# Side-chain swaps in a minibinder against a Halobacteriovorax LysM domain-containing protein

The target was a LysM domain-containing protein from Halobacteriovorax.

Target sequence: MRNRQESTKLNILKLLIVICITLPSFGDEIKSFLDVAKKHVGEYEVIKSNSRFCDSGTLAFLNSSKPKDGLRIGQTIFFGPFSKEKQIEKTSDGCKSTSRYKFENNKVTQFSEIIECPKKFKKLEAKSTQVLSFSDEQVSYHSVESKIKCIFKRKKGGN

Starting binder: DEEAIELAVKRYPGLDAKIANIVFNQFGEEIPELSDAPAKTPEELRKYVIKYLIKNGYLEPEEQ

Predicted complex (target, then binder):
Amino acid sequence: MRNRQESTKLNILKLLIVICITLPSFGDEIKSFLDVAKKHVGEYEVIKSNSRFCDSGTLAFLNSSKPKDGLRIGQTIFFGPFSKEKQIEKTSDGCKSTSRYKFENNKVTQFSEIIECPKKFKKLEAKSTQVLSFSDEQVSYHSVESKIKCIFKRKKGGN
Amino acid sequence: DEEAIELAVKRYPGLDAKIANIVFNQFGEEIPELSDAPAKTPEELRKYVIKYLIKNGYLEPEEQ
């Protein structure tokens, strides 16, 4: 009662606060993921892998002043540019590809597809699903179609 | 055959890294050079992908 009757404005404010807390996902999913990713920037070593494709290297933003431009691990694993919307891009070799992302607090999933290429590529079509997860001082990478899985651990003193 | 592949790799120096990554991510299990291969640079990844595309008929070795 006291909180209920004396605080009609306070009860409305509590409801608004709960709504705000429960609705931060609008436009915030990318920011929430990037905030976690920023804490994980640094040097990493492979501690578990089923492929030599996984190699020790730097986790870094492609452009530190524009985190949405993307992330890399080493020189061969790339995510981005990040967007909630499906993107269609014509690449320098004339192929058309799509990409879209699913964001969670500590994980991003990239869905990519080559949907059309110039004649010289003989109807090349391909798809890729990549997952990047953060946990403590570790980064987990999974390439679904190629079945590559890597676990990276942050190097000591490599801050 | 091997010589033709190496010529095609030289001819396609600008295979887009995004395209190469998508191909690698789908077909990497089928590319023996990549199961234990040290594709540690974008150039090495591109080379293996181009070889795969030629071997599997997605790319002609000497086509313009």
């Amino acid at each position: 009662m006291r909180n209920r009757q004396e605080s009609t404005k306070l009860n409305i404010l509590k409801l608004l606060i709960v709504i705000c807390i429960t609705l931060p996902s609008f436009g915030d999913e990318i920011k929430s993921f990037l905030d976690v990713a920023k804490k994980h920037v640094g040097e990493y070593e492979v501690i578990k892998s089923n492929s030599r494709f996984c190699d020790s290297g730097t986790l870094a933003f492609l452009n530190s002043s524009k985190p949405k431009d993307g992330l890399r691990i080493g020189q061969t694993i790339f995510f981005g540019p990040f967007s909630k919307e499906k993107q269609i891009e014509k690449t320098s070799d004339g192929c058309k590809s799509t990409s879209r992302y699913k964001f969670e607090n500590n994980k991003v999933t990239q869905f990519s597809e080559i949907i059309e290429c110039p004649k010289k590529f003989k109807k090349l079509e391909a798809k890729s699903t990549q997952v990047l997860s953060f946990s403590d001082e570790q980064v987990s990478y999974h390439s679904v179609e190629s079945k590559i899985k890597c676990i990276f651990k942050r190097k000591k003193g490599g801050n | 055959d091997e010589e033709a592949i190496e010529l095609a790799v030289k001819r396609y120096p600008g295979l887009d890294a995004k395209i190469a990554n998508i191909v690698f991510n789908q077909f990497g299990e089928e590319i023996p050079e990549l199961s234990d291969a040290p594709a540690k640079t974008p150039e090495e990844l591109r080379k293996y992908v181009i070889k795969y595309l030629i071997k599997n008929g997605y790319l002609e070795p000497e086509e313009q």

All structures and binding effects here were inferred by computation, not observed in experiments.

## G14Y

The binder's loop residue G14 only grazed target S92. Swapping it for tyrosine was expected to weaken the complex severely, and no reliable binding pose emerged. The loop may need glycine's flexibility or lack room for a ring. The starting design stayed.

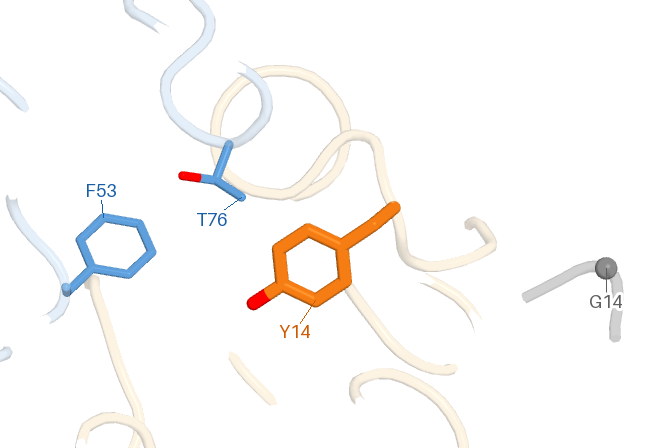
G14Y near target F53 and T76, with the old side chain gray, the new one orange and target residues blue. In every panel, a dashed line is a polar contact in that particular model; the discussion ignores those that don't recur across predictions.

## L15N + D36E

In the binder's loops, L15 rested against target F121, and the backbone of D36 hydrogen-bonded to target R52. Predicted binding fell sharply in this mutant, which could not be placed with confidence and was dropped. Polar asparagine plausibly makes a poor partner for F121, though D36E could also have contributed.

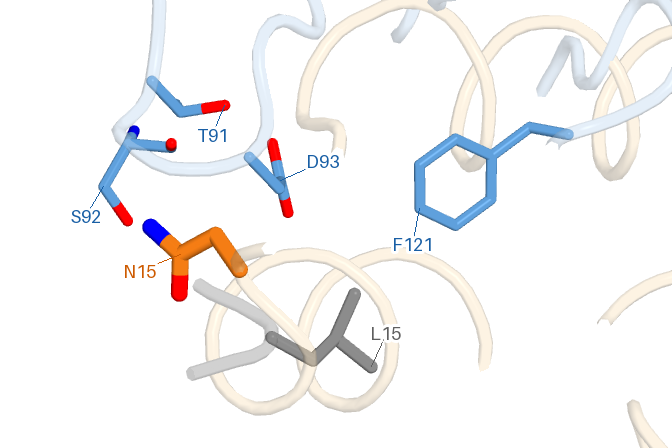
L15N with target T91, S92, D93 and F121.

## E60F

Binder loop residue E60 lay against target K122 and formed a salt bridge with it. The phenylalanine mutant came out as probably a much worse binder, with no dependable pose, and was set aside. Losing the negative charge beside that lysine is a likely cause.

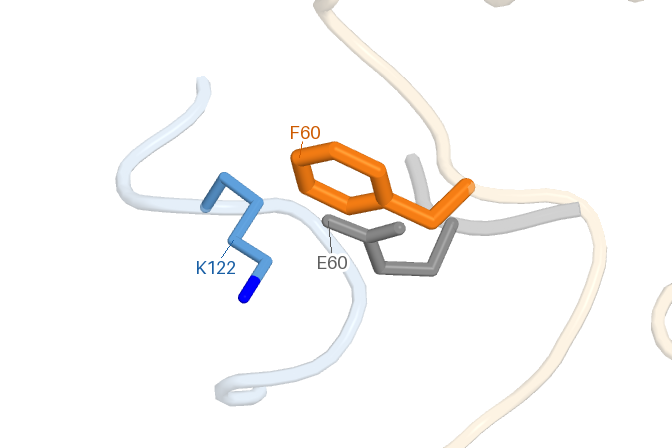
E60F beside target K122.

## N21R

N21, in the binder's second helix, brushed target T76 and F78. Carrying N21R, the binder was predicted to attach more firmly, and it became the best design so far. The contacts did not explain the gain: R21 merely grazed T76, and binder Q26 lost its contact with target E145.

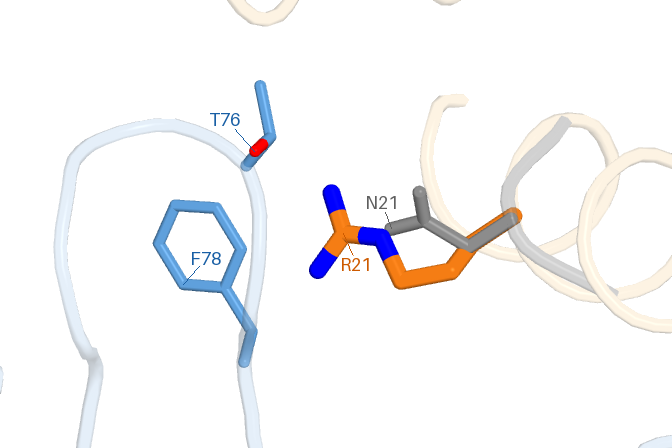
N21R near target T76 and F78.

## K18I + Q26E + G57N

In the second helix, K18 formed a salt bridge with target E89, while Q26 touched target A126 and hydrogen-bonded to the backbone of K127. Loop residue G57 skimmed target K122. With these swaps, the binder was modelled as binding far more loosely than the N21R design, which stayed. No trustworthy pose remained. Isoleucine cannot make a salt bridge and glutamate lacks glutamine's amide donor, so there were several suspects.

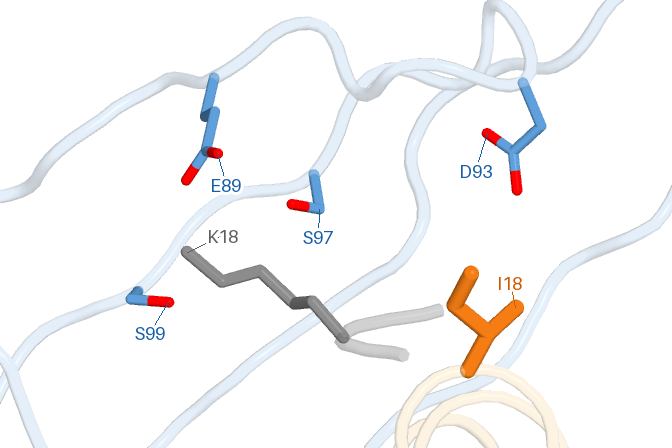
K18I with target E89, D93, S97 and S99.

## L15F + R21Y

Binder L15 sat against target F121, and R21 made slight contact with target T76. This pair was expected to weaken the complex greatly and was not kept. Its placement was uncertain, so crowding by either new ring is only a guess.

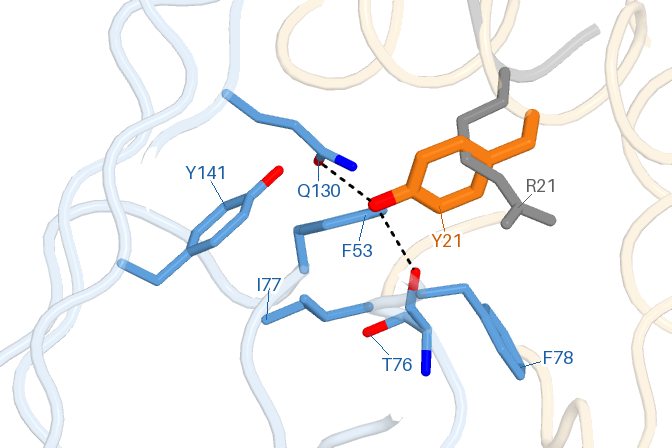
R21Y among target F53, T76, I77, F78, Q130 and Y141.

## N25Y + L59Y + E62D

N25, in the second helix, hydrogen-bonded to target S128 and Q130 and shared a backbone hydrogen bond with S146. In the binder's tail, L59 leaned on target K120 and F121, while E62 had no lasting contact. Computed binding was greatly diminished, with no credible pose, and the mutant was discarded. Tyrosine may be too large for N25's polar niche, but that swap was not tested alone.

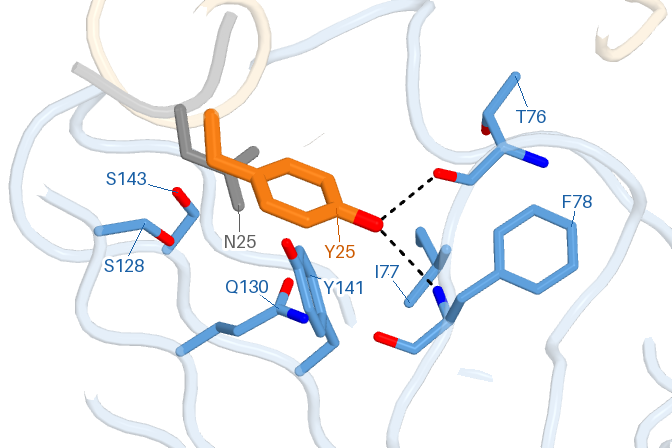
N25Y with target F78, S128, Q130, Y141 and S143.

## Q26E + G28A

Binder Q26 touched target A126 and hydrogen-bonded to the K127 backbone, while G28, in the same helix, had no regular target partner. The model marked this as probably a far worse binder and found no convincing pose, so N21R remained the best design so far. Both mutants containing Q26E fared badly, which suggests the neutral amide matters, although each carried other swaps.

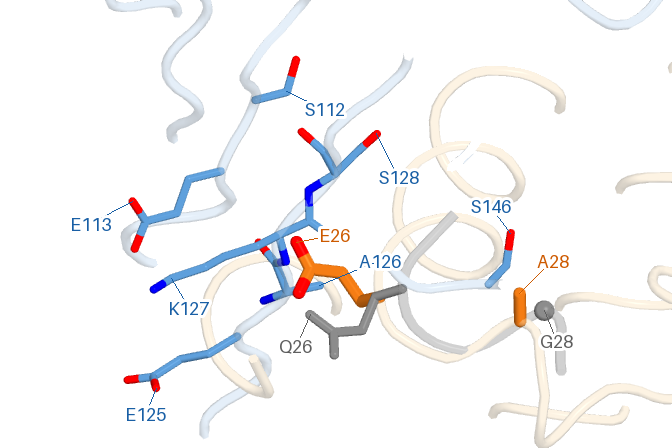
Q26E + G28A near target A126, K127, S128 and S146.

## L15H + P42A + L59E

Binder L15 and L59 both contacted target F121, with L59 also reaching K120. P42, in the third helix, lightly touched target Q75. The mutant was predicted to attach much less firmly, had no well-defined pose and was left behind. Making both leucines polar may have stripped the hydrophobic cover from F121.

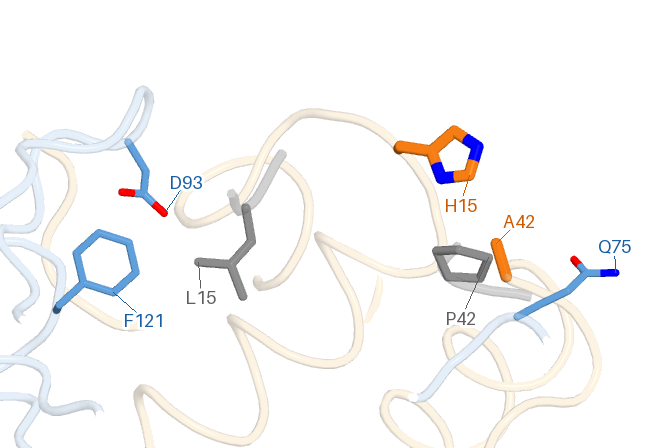
L15H + P42A with target Q75, D93 and F121.

## F24Y + D36E + A39G

F24, in the second helix, nestled against target F53 and I148. Loop residues D36 and A39 grazed target R52 and T76, respectively. Once these swaps were in, modelled binding was far looser, with no reliable pose, and they were dropped. A hydroxyl may sit poorly in F24's greasy site, or glycine may have slackened the loop.

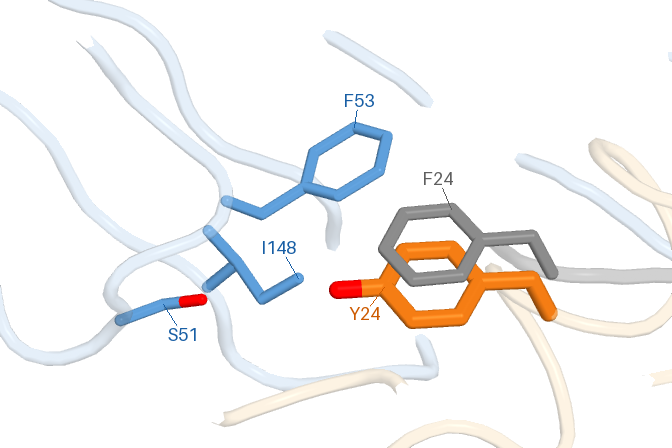
F24Y with target S51, F53 and I148.

## A39N

Binder A39 had only a glancing contact with target T76. Asparagine here was expected to weaken the complex drastically, so the N21R design stayed. With no dependable pose, the contacts offered no explanation, but this lone swap showed that a lightly touching position can be sensitive.

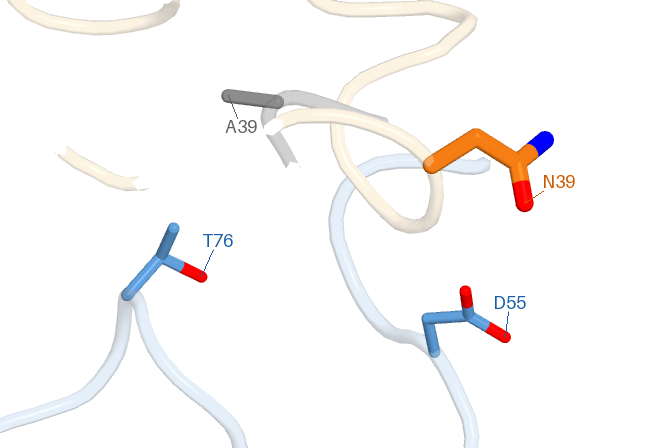
A39N near target D55 and T76.

## R21K + A39P

Binder R21 and A39 each just brushed target T76. Predicted binding was enhanced in this mutant, which became the best design so far. K21 lay against target F78 and hydrogen-bonded to Q130 and Y141, P39 met target F53, and binder Q26 regained E145. Lysine offers a hydrocarbon stem for the ring and an amine for the polar groups, while proline may stiffen the loop against F53. Either swap, or both, could have supplied the gain.

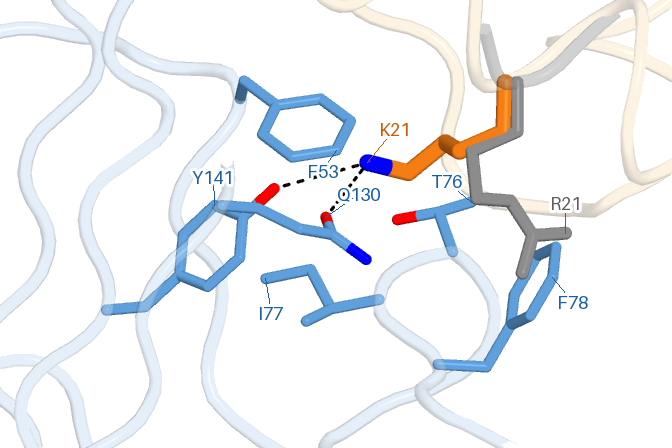
R21K among target F53, T76, I77, F78, Q130 and Y141.

## K21R + Y48Q

Binder K21 engaged target F78, Q130 and Y141, while Y48, in the third helix, made no steady contact. This was probably a worse binder by the prediction, and it was not adopted. R21 kept lysine's partners and added target I77 and the T76 backbone, and Q48 stayed clear of the target. However, binder K18 stopped packing against target E89, and binder Y58 lost its backbone hydrogen bond to K122. Arginine may have shifted the fit, or Y48 may have supported the binder's fold.

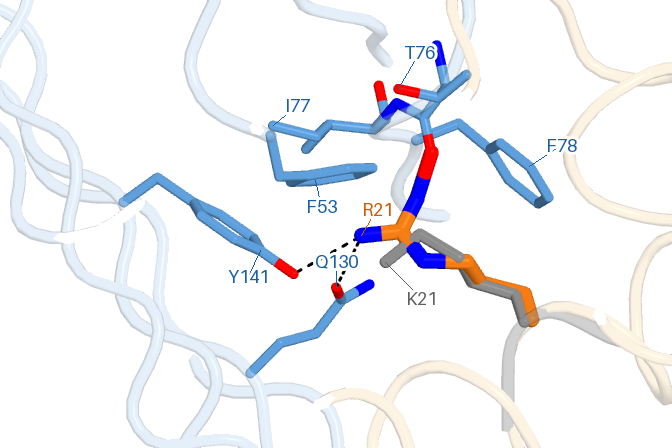
K21R with target T76, I77, F78, Q130 and Y141.

## D16S + P32I + T41S

Loop residue D16 touched target T91, and its backbone hydrogen-bonded to D93. P32, in the second helix, had no consistent contact, and loop residue T41 skimmed target Q75 and T76. Carrying these swaps, the binder was predicted to hold on more firmly, and it became the best design so far.

S16 kept the old contacts and added hydrogen bonds to T91 and D93. I32 grazed target S51, R52 and F53, while S41 behaved like threonine. Elsewhere, binder D36 gained a salt bridge with R52, though binder S35 lost its backbone bond to that residue. Replacing an acid beside D93 with a small hydrogen-bond donor plausibly helped, but no mutant isolated it.

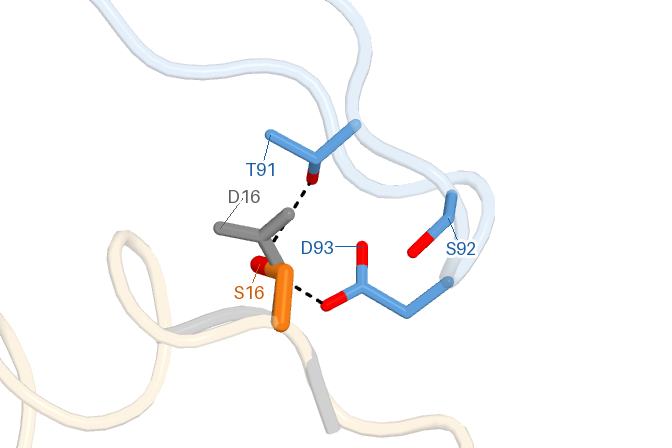
D16S beside target T91, S92 and D93.

## N25T

Binder N25 hydrogen-bonded to target S128 and Q130 and, through its backbone, to S143 and S146. With threonine in its place, the binder was modelled as binding more loosely, and the swap was dropped. T25 touched S128 and Q130 without those bonds, and binder K21 lost its bonds to Q130 and Y141. New packing elsewhere apparently did not compensate, suggesting that asparagine's amide holds this polar network together.

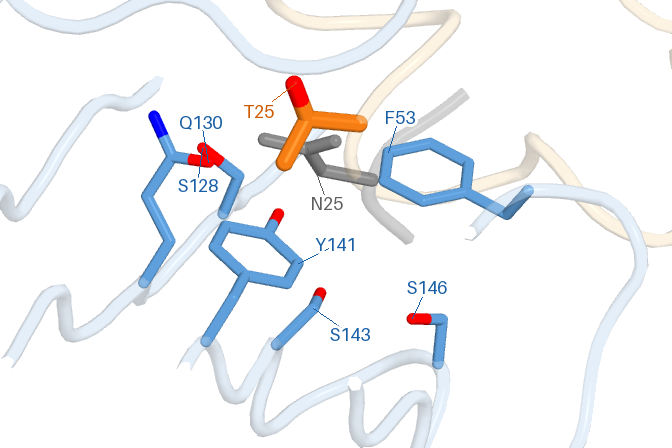
N25T with target S128, Q130, Y141, S143 and S146.

## F27L + P39V

F27, in the second helix, lightly touched target E125 and A126, and loop residue P39 rested on target F53. These swaps were expected to weaken the complex greatly and were not kept. L27 had no stable contact, and V39 only grazed T76. Binder P38 also lost target R52, and binder L53 lost F121. Proline may have held the loop in place, although F27L could share the blame.

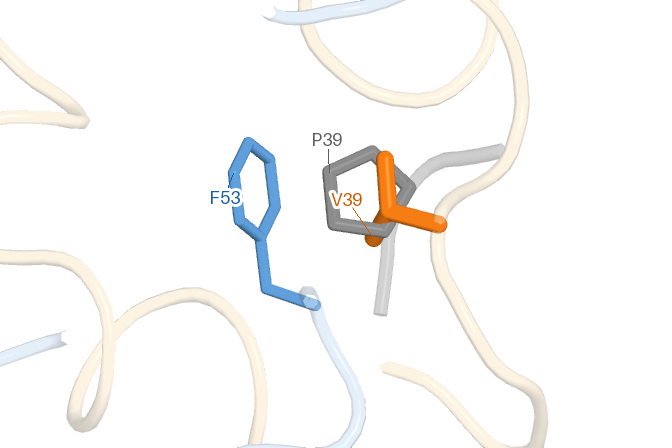
P39V near target F53.

## A17M + K21F + V23S

Along the second helix, A17 brushed target F78, K21 engaged F78, Q130 and Y141, and V23 sat against target L124. Computed binding was much diminished, so the best design so far stood. F21 still met F78 but made no hydrogen bonds, neither M17 nor S23 held a contact, and binder S16 and K18 both lost target T91. Losing the amine at 21 and the hydrophobic contact at 23 may both have hurt.

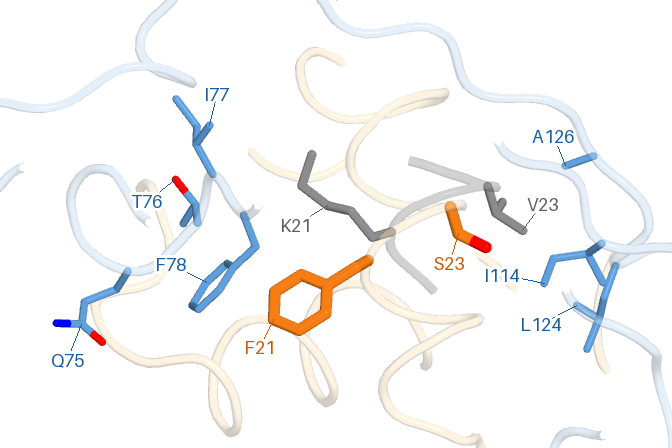
K21F + V23S with target T76, I77, F78, I114, L124 and A126.

## What the predictions favor against this target

The overall best carried D16S + N21K + P32I + A39P + T41S. It was predicted to bind far better than the start, with a confidently modelled interface.

Final binder: DEEAIELAVKRYPGLSAKIAKIVFNQFGEEIIELSDAPPKSPEELRKYVIKYLIKNGYLEPEEQ

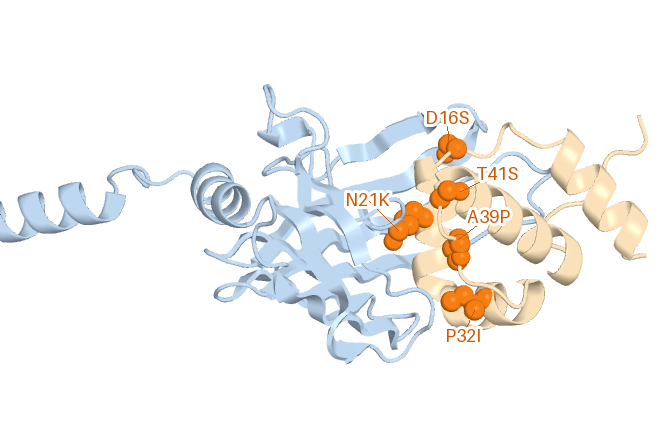
The final complex, with the target pale blue, the binder pale orange and side chains that differ from the start as orange spheres.

The predictions favor a second helix that combines hydrophobic packing with well-placed hydrogen bonds. Binder I19 and I22 covered target I114, V23 met L124, and F24 met F53 and I148. On the polar side, asparagine at 25 suited S128 and Q130, lysine at 21 bridged F78, Q130 and Y141, and glutamine at 26 reached the K127 backbone.

Around that helix, the models favor leucines at 15, 53 and 59 against target F121, serine at 16 beside T91 and D93, and proline at 39 against F53. Charges were complementary, with binder K18, D36 and K40 opposite target E89, R52 and D55, and binder E60 beside K122.

The clearest swaps to avoid, each predicted to hurt on its own, were G14Y, N25T, A39N and E60F. Evidence from combined swaps also argues, less firmly, against rings at 21, an acid at 26 and polar residues at 15, 23 or 59.